# Fitting a minibinder to a DUF1460 protein

One phenylalanine stood out on the target, a DUF1460 domain-containing protein from Bacteroidota. It ended a run of aromatic rings along a greasy helix, and both helices of a 91-residue minibinder leaned on it. The binder also crossed neighboring loops and trailed a tail over the target's surface. All structures and binding effects described here were inferred by computation, not observed.

Target sequence: MKSTGINTFRRFKLYGLSLFFFTFSLSFKAVSQENDKQIFDKVMKTSLPAGKAQRILKIAEYFQESPYVANTLDINPKEELVVNLRDFDCATFVESCIALGLTTDQSFETFQKNLQKLRYRGGKIEHYGSRLHYFNDWLSENERKGIIKNVSRECGGKPFVKVVDFMTAHVGKYPQLENYRALEAVRMAEVNLDKQKLFFIPKTLVSKIENYISDGDIIAITTSLKGLDVSHEGFAIRQNGRIHLLHASLDLKKVVITNEPLAEYLAKHPAQTGIMVARIAGN

Starting binder: DELILAVMKRETENMEELAKIFIKKLKLYAMFLADPDLSDEERELVLKYMRESIEMFEDAAEKFIRIMKILIDQLKGGGGDSKLPKAISEE

Co-folded model of the target and the binder:
Amino acid sequence: MKSTGINTFRRFKLYGLSLFFFTFSLSFKAVSQENDKQIFDKVMKTSLPAGKAQRILKIAEYFQESPYVANTLDINPKEELVVNLRDFDCATFVESCIALGLTTDQSFETFQKNLQKLRYRGGKIEHYGSRLHYFNDWLSENERKGIIKNVSRECGGKPFVKVVDFMTAHVGKYPQLENYRALEAVRMAEVNLDKQKLFFIPKTLVSKIENYISDGDIIAITTSLKGLDVSHEGFAIRQNGRIHLLHASLDLKKVVITNEPLAEYLAKHPAQTGIMVARIAGN
Amino acid sequence: DELILAVMKRETENMEELAKIFIKKLKLYAMFLADPDLSDEERELVLKYMRESIEMFEDAAEKFIRIMKILIDQLKGGGGDSKLPKAISEE
Repeated sequence: MKSTGINTFRRFKLYGLSLFFFTFSLSFKAVSQENDKQIFDKVMKTSLPAGKAQRILKIAEYFQESPYVANTLDINPKEELVVNLRDFDCATFVESCIALGLTTDQSFETFQKNLQKLRYRGGKIEHYGSRLHYFNDWLSENERKGIIKNVSRECGGKPFVKVVDFMTAHVGKYPQLENYRALEAVRMAEVNLDKQKLFFIPKTLVSKIENYISDGDIIAITTSLKGLDVSHEGFAIRQNGRIHLLHASLDLKKVVITNEPLAEYLAKHPAQTGIMVARIAGN
Repeated sequence: DELILAVMKRETENMEELAKIFIKKLKLYAMFLADPDLSDEERELVLKYMRESIEMFEDAAEKFIRIMKILIDQLKGGGGDSKLPKAISEE
């Protein structure tokens, strides 16, 4: 084979092989994300309200009947953004619906960026400890980002005084805390939570303050469990003049709106002590 | 429990589709490597891409195994309280 002819032919074949690399990567990634991308496209094609809170609530209603699946954020050995619109826990339900509602350009990439911004401190993925694990850490960080507002005090909330250290007190439940940088970050998040002035509405008072709650408000449910601020969350939705909870329900194994008003729901759960209320920041 | 079984079926179907694509691509790599005119540079490129494709499939398979373990645990009535700081308990 001639050296000059072989070199030209080799570059042409290498071009073809490079195209296969590119094509294979695109095809594999497309199949890996196909179900979530299809769900995203369906949601974005619905007639969505212009107001952020109304849009988020409409999206949340779209996901009724979606299965409840816990711990899906923990499927990767290295922390990375998990996109899952197929099933939810209470936290991923709230985050996903907000990220979708903030996405106005029909771009799946924009949705992913919004979700990462909501879920991670500074919107950056460094390790397991970069994830905003505690509700009030998540709320404080996203308030700083201008995405949400803490309105518990404005809704008539009383001082919430509790040491929040559940994760560092139960390190054995969290294999990812074997990474000392992740543990250090979670410990710092707990220290910073102790410095916050927090408010909540005791569950016996919730029925009296429903007029301060707006559709699409984020409802966080406080708990008697030692070391933990919030055990559950969802969206407020008004039905027949009363506030109900739209949430991924562990009890019912799916996304539902509670048959009973939020106040009656809380009364049925002995470990639930009250609520905190957050609101999407409007512009 | 019908909802969890439906989720398992969906995840299995997704993994089956990924496996079919991966097998098709492995057959293409074998075809390129069988070319008697394949240069050393071309052989190295095909082997590099093949290794990368195997790593991508291994990653997908590991994720699939992890999600199946989560779903099996949830069928056994676990999973709800294991990650409490994620606000996934209604207790």

Each round edited the best design so far, and edits were carried forward only when predicted to improve binding.

## The tail and the helical faces

Round 1 made A87M+I88F in the tail, where A87 had rested on target H232 and I88 had shared a backbone hydrogen bond with target S231. Predicted binding was essentially unchanged. M87 found no lasting partner and F88 only grazed the target, suggesting that the original contacts were dispensable in this design.

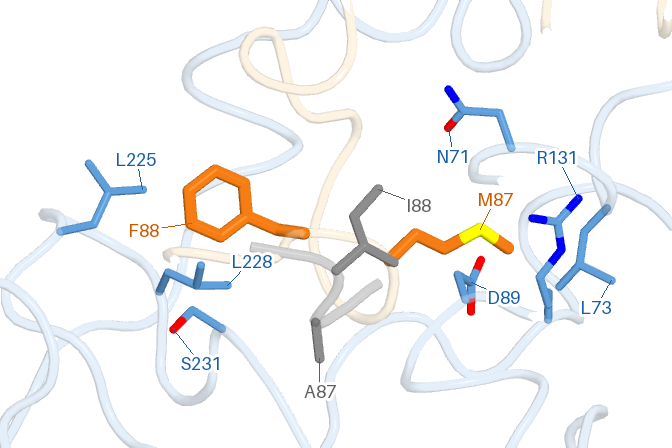
Binder edits A87M+I88F near target D89, L228 and S231, with old side chains in gray, new ones in orange and target residues in blue. Here and below, any dashes link polar atoms that lie close in one sampled model; a bond that most other predictions lack is treated as absent in the text.

Round 2 tried L18D+P85Y. Binder L18, in the first helix, had lain against target F28 and V31, while P85 had nestled among target Y134, M167, Y174 and L228. The pair was predicted to impair binding. The binder sat differently, and neither new residue held a contact. A carboxylate is costly to bury against hydrocarbon, and tyrosine lacks proline's compact, rigid shape, so either edit could have been responsible.

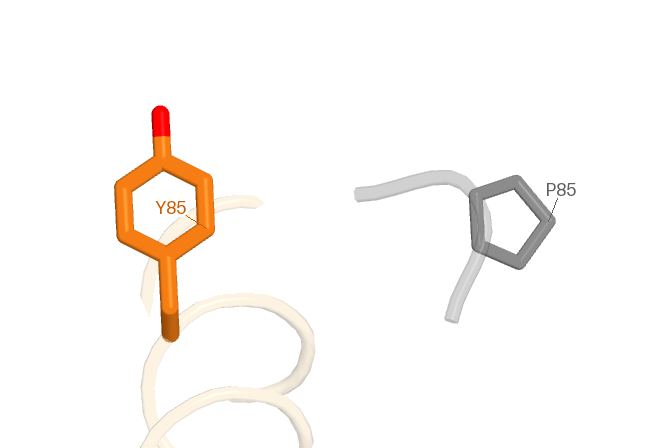
Binder edit P85Y, with the old binder laid onto the new pose and no target residue near enough to draw.

In round 3, E42D+K83S shortened two binder side chains: E42 had touched target K13, L14 and L17, and K83 had touched target N71. Predicted binding fell sharply. The variant could not be placed reliably, so no contacts were available to explain the loss.

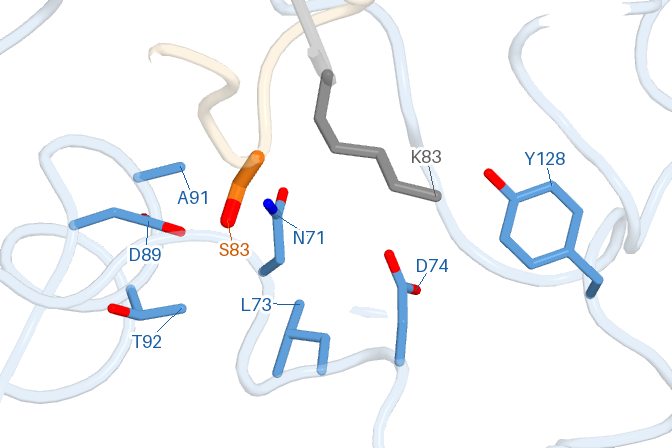
Binder edit K83S, laid onto the earlier design's pose near target N71, L73 and D74.

## Polar residues along the helices

Round 4 made K63H in the second helix, where the lysine had formed a hydrogen bond with target N76 and a salt bridge with target E80. This edit was predicted to impair binding. H63 merely brushed target I75 and N76, and contacts elsewhere with target N71 and S231 were lost. Histidine, shorter and mostly uncharged, probably could not replace lysine opposite the acid.

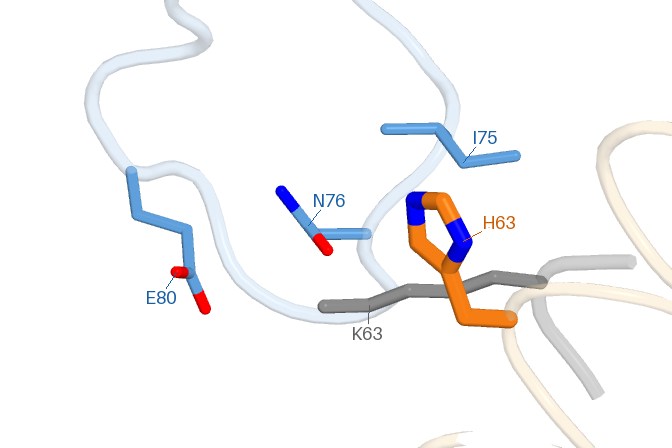
Binder edit K63H beside target I75, N76 and E80.

Round 5 brought N14Q+E17K to the first helix. N14 had scarcely reached target N35, and E17 had leaned on target V31. Together the edits were predicted to improve binding, and both were kept. Q14 hydrogen-bonded to the backbone of target V31, while K17 formed a salt bridge with target E34. Extra reach and a complementary charge were both plausible benefits, though neither was tested alone.

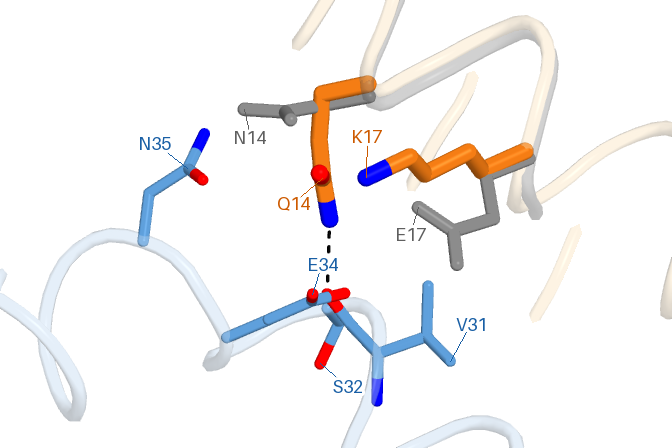
Binder edits N14Q+E17K beside target V31, S32, E34 and N35.

Round 6 combined E11V+K86A. Binder E11 had formed a salt bridge with target R86 while lying near the like-charged target D87, and binder K86 had only skimmed target A91. The edits were predicted to impair binding severely, and no trustworthy placement emerged. Removing the salt bridge may have mattered, but the tail edit could not be excluded.

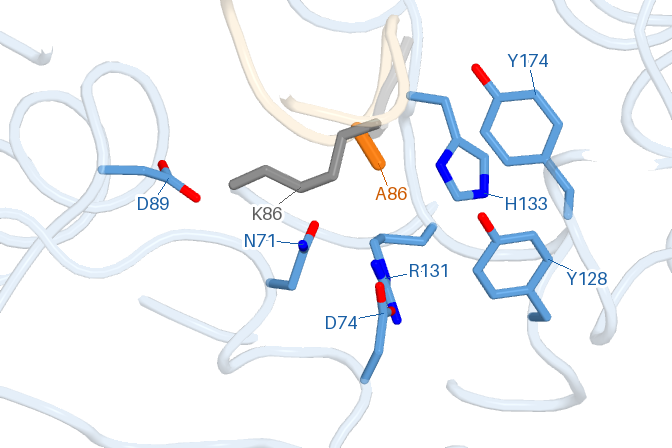
Binder edit K86A near target D74, D89, R131 and H133.

## The target's aromatic helix

In round 7, K25Y replaced a binder lysine that had rested on target F24. Predicted binding improved, and Y25 joined the best design so far. The tyrosine lay against both F20 and F24 of the target, and binder F32 also reached F20, although some nearby contacts disappeared. A broad ring probably suited this row of phenylalanines better than a flexible, charged chain.

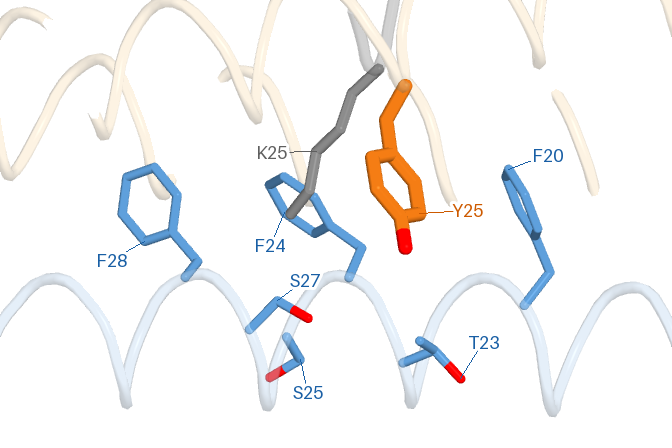
Binder edit K25Y beside target F20, T23 and F24.

Round 8 made Y29F one turn along, removing the hydroxyl from a binder ring that had touched target F20. It made little difference to predicted binding, so Y29 stayed. F29 met target F20 and F21, while binder K83 let go of target Y174. The hydroxyl appeared to contribute little.

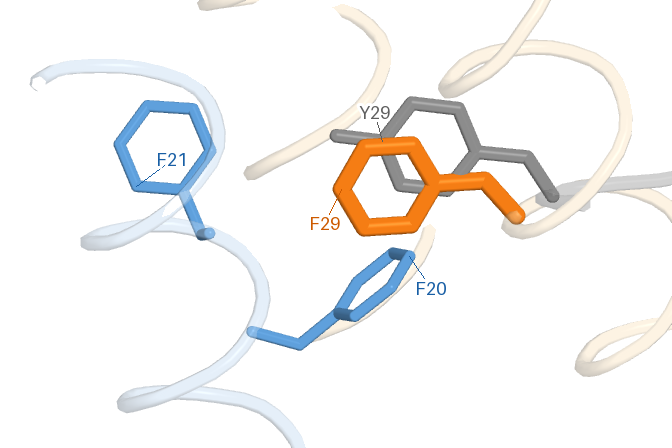
Binder edit Y29F beside target F20 and F21.

## The tail and its charged surroundings

Round 9 tested R10Q+E91D. Binder R10 had pressed against the like-charged target R86 and paired with target D87. Binder E91 had hydrogen-bonded to target S249 and the backbone of L250 and D251, close to the latter's negative charge. Modelled binding held level. Q10 still touched target R86 but lost the salt bridge, and D91 retained only the unfavorable proximity to target D251. Relief of the repulsion between arginines may have offset some of these losses.

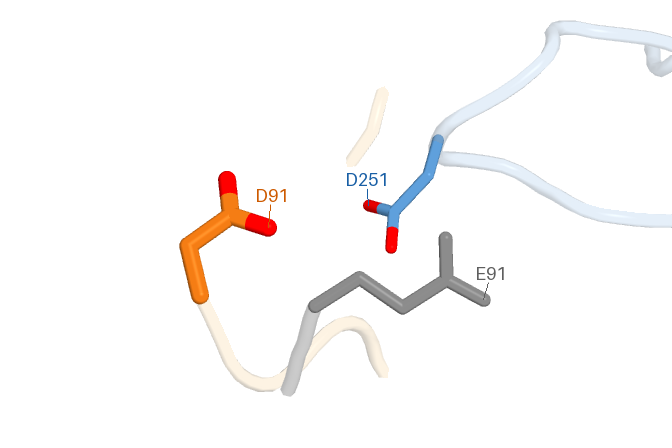
Binder edit E91D near target D251, with the old binder laid onto the new pose.

Round 10 made I88Q, where the binder's isoleucine had touched target F166 and bonded through its backbone to target S231. No appreciable change in binding was predicted. Q88 had no stable partner, but the tail rearranged, bringing P85 to target F166 and K86 to target D74. As in round 1, the isoleucine seemed replaceable, perhaps because the tail could settle in several ways.

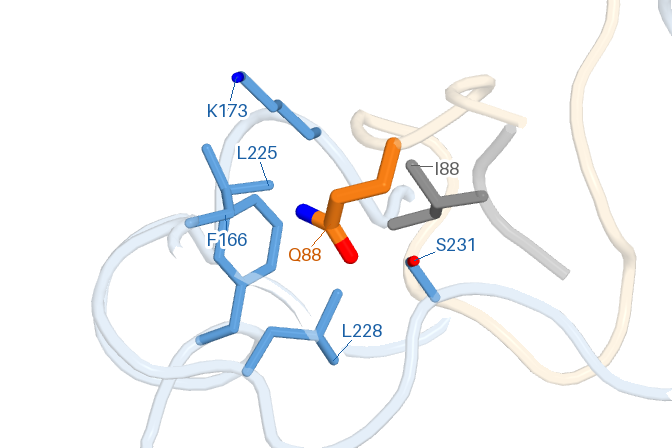
Binder edit I88Q near target F166, L225, L228 and S231.

Round 11 introduced K86D+E90S. In the best design so far, binder K86 now lay against target A91 and F135, paired with E95 and bonded to the backbones of L132 and H232. Binder E90 had hydrogen-bonded to target T223 and S231. Predicted binding remained about the same. D86 found a salt bridge with target R131 and a hydrogen bond with H133, while S90 made a backbone bond to target S231. The availability of both charges nearby probably cushioned the reversal.

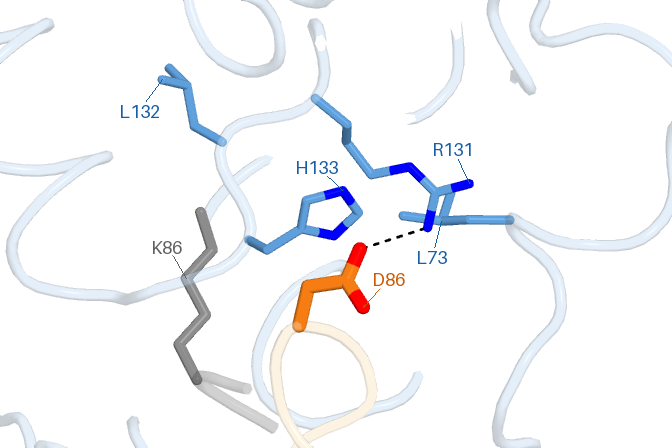
Binder edit K86D near target R131, L132 and H133, with the old binder laid onto the new pose.

Round 12 paired E52Q+K86R. Binder E52 had touched target F21, and K86 had occupied the pocket beside target E95. The combination was predicted to improve binding and was carried forward. Q52 stayed on target F21. Binder R86 preserved the lysine's contacts, adding a salt bridge with target E233 and packing against target H133 and W138. Arginine's wide charged group can span neighboring acids, a likely benefit here, but removing a charge beside a phenylalanine may also have helped.

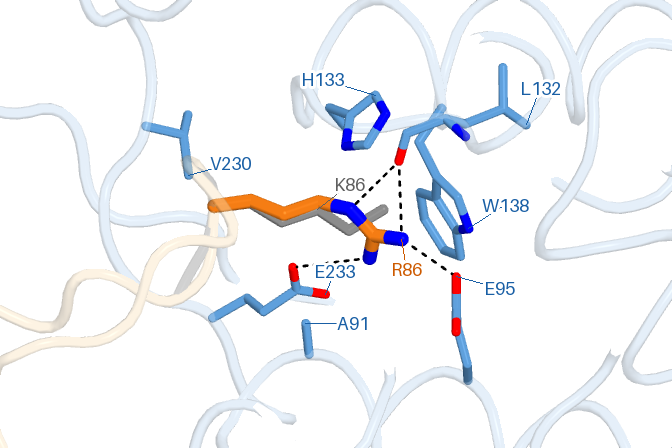
Binder edit K86R among target E95, H133, W138 and E233.

## Along the binder's first helix

Round 13 made V7H+S39E. Binder V7 had sat against target P67 and V69, while S39, between the helices, had just grazed target R10. A large loss of binding was predicted. E39 gained a salt bridge with target R10, but H7 shifted to target D87, and the bridges from binder R10 to target D87 and binder D1 to target K253 disappeared. The larger, more polar histidine may have unsettled this end of the helix, though it was not tested separately.

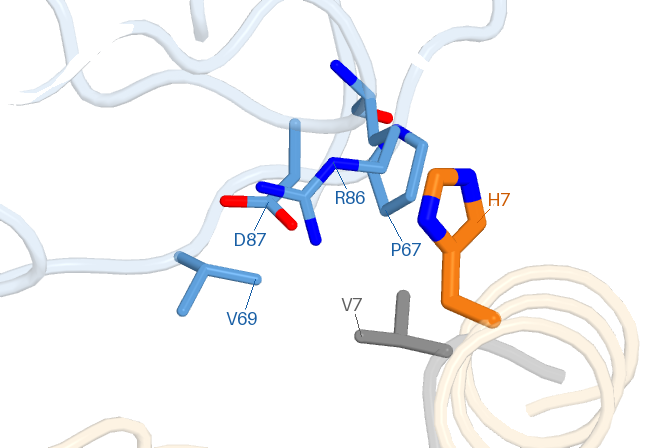
Binder edit V7H near target P67, V69, R86 and D87.

Round 14 tried L18W+Y25M. Binder L18 had contacted target F28, V31 and S32, and Y25 had covered target F20 and F24, by now also hydrogen-bonding to T23. These edits were predicted to impair binding. W18 kept the leucine's partners and added a hydrogen bond to target S32, but M25 held only target F24, and binder Y29 also lost F20. Either the missing tyrosine ring or tryptophan's bulk could have explained the decline.

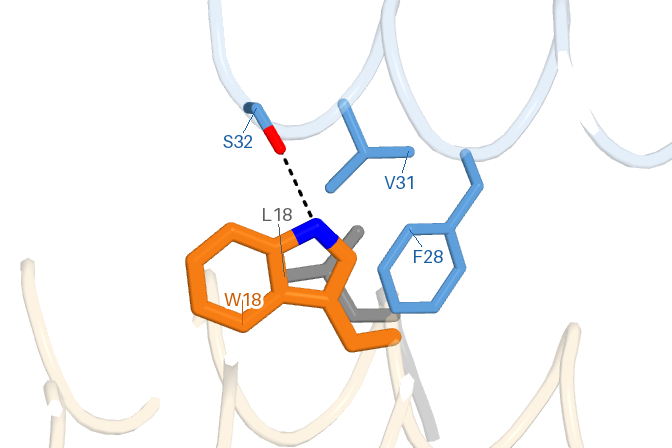
Binder edit L18W beside target F28, V31 and S32.

In round 15, F22L changed a binder residue that had made only glancing contact with target F24. The prediction was for similar binding, and F22 remained. L22 settled against target F24 while a few contacts elsewhere slipped, suggesting a peripheral position that accepted either hydrophobic side chain.

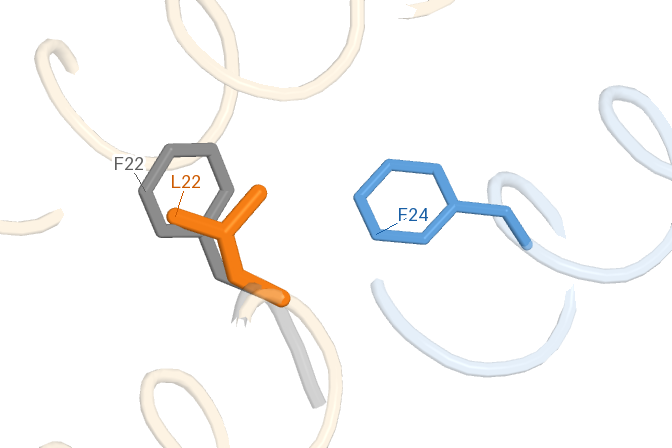
Binder edit F22L beside target F24.

Round 16 made L18G, removing the binder side chain that had met target F28, V31 and S32. Predicted binding weakened. G18 hardly reached the target, and binder K17 and I21 lost contact with target V31 and F28, respectively. This lone edit supported a role for the leucine, probably in filling the space between helices, although glycine also tends to destabilize a helix.

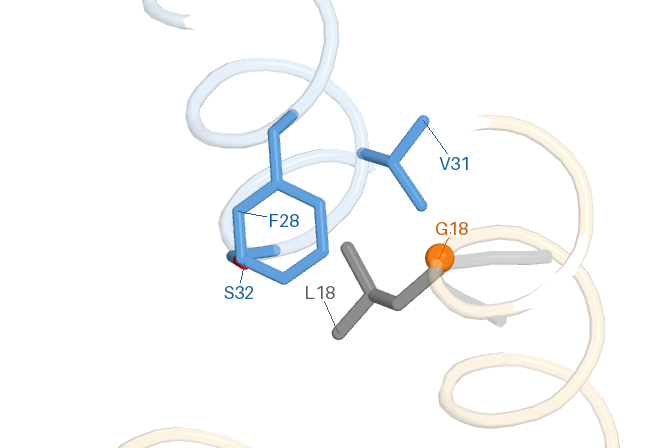
Binder edit L18G beside target F28, V31 and S32.

## The middle of the tail

Round 17 made L84N, where the binder's leucine had rested on target H133. Predicted binding scarcely moved, and the edit was not kept. N84 touched the target only lightly, while binder R86, I88 and S89 gained contacts with target Y134, L225 and H232, respectively. Small adjustments along the tail may have compensated.

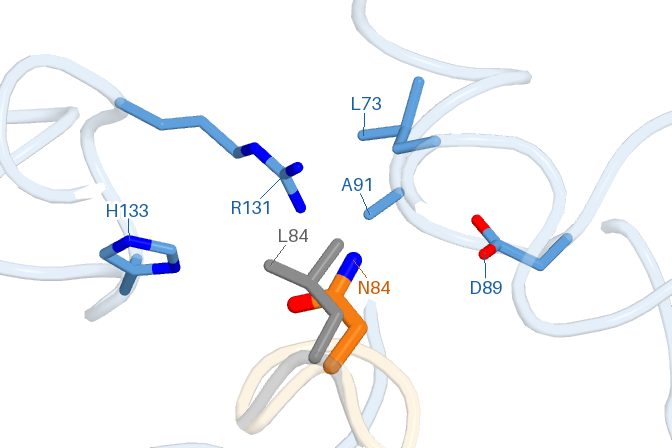
Binder edit L84N near target D89, A91 and H133.

## The whole interface

The best design overall carried N14Q+E17K+K25Y+E52Q+K86R. It was predicted to bind far better than the start, and its interface was modelled with confidence.

Final binder: DELILAVMKRETEQMEKLAKIFIKYLKLYAMFLADPDLSDEERELVLKYMRQSIEMFEDAAEKFIRIMKILIDQLKGGGGDSKLPRAISEE

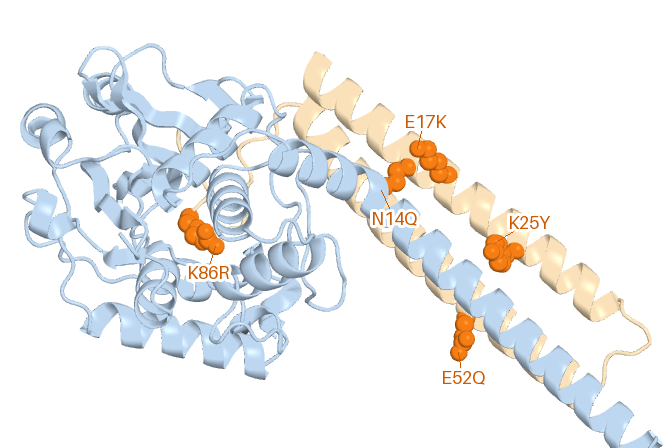
The final complex, with the target in pale blue, the binder in pale orange and side chains that differ from the start as orange spheres.

Against the target's aromatic helix, the predictions favored a hydrophobic binder face, with leucine at 18 beside target F28 and V31 and tyrosine at 25 over F20 and F24. Around that face they favored long polar side chains: lysine at 63 for target E80, and Q14 together with K17 for the backbone and E34 of the target helix. In the tail they favored arginine at 86, reaching target E95 and E233, in combination with a neutral Q52 in the second helix.

The predictions argued against glycine at binder position 18 and histidine at 63. Paired edits gave less certain grounds for preserving binder V7, E11, E42, K83 and P85, and for avoiding charge or great bulk at 18 and alanine at 86. Binder positions 10, 22, 29, 84, 87, 88, 90 and 91 tolerated the replacements tried, with no predicted gain.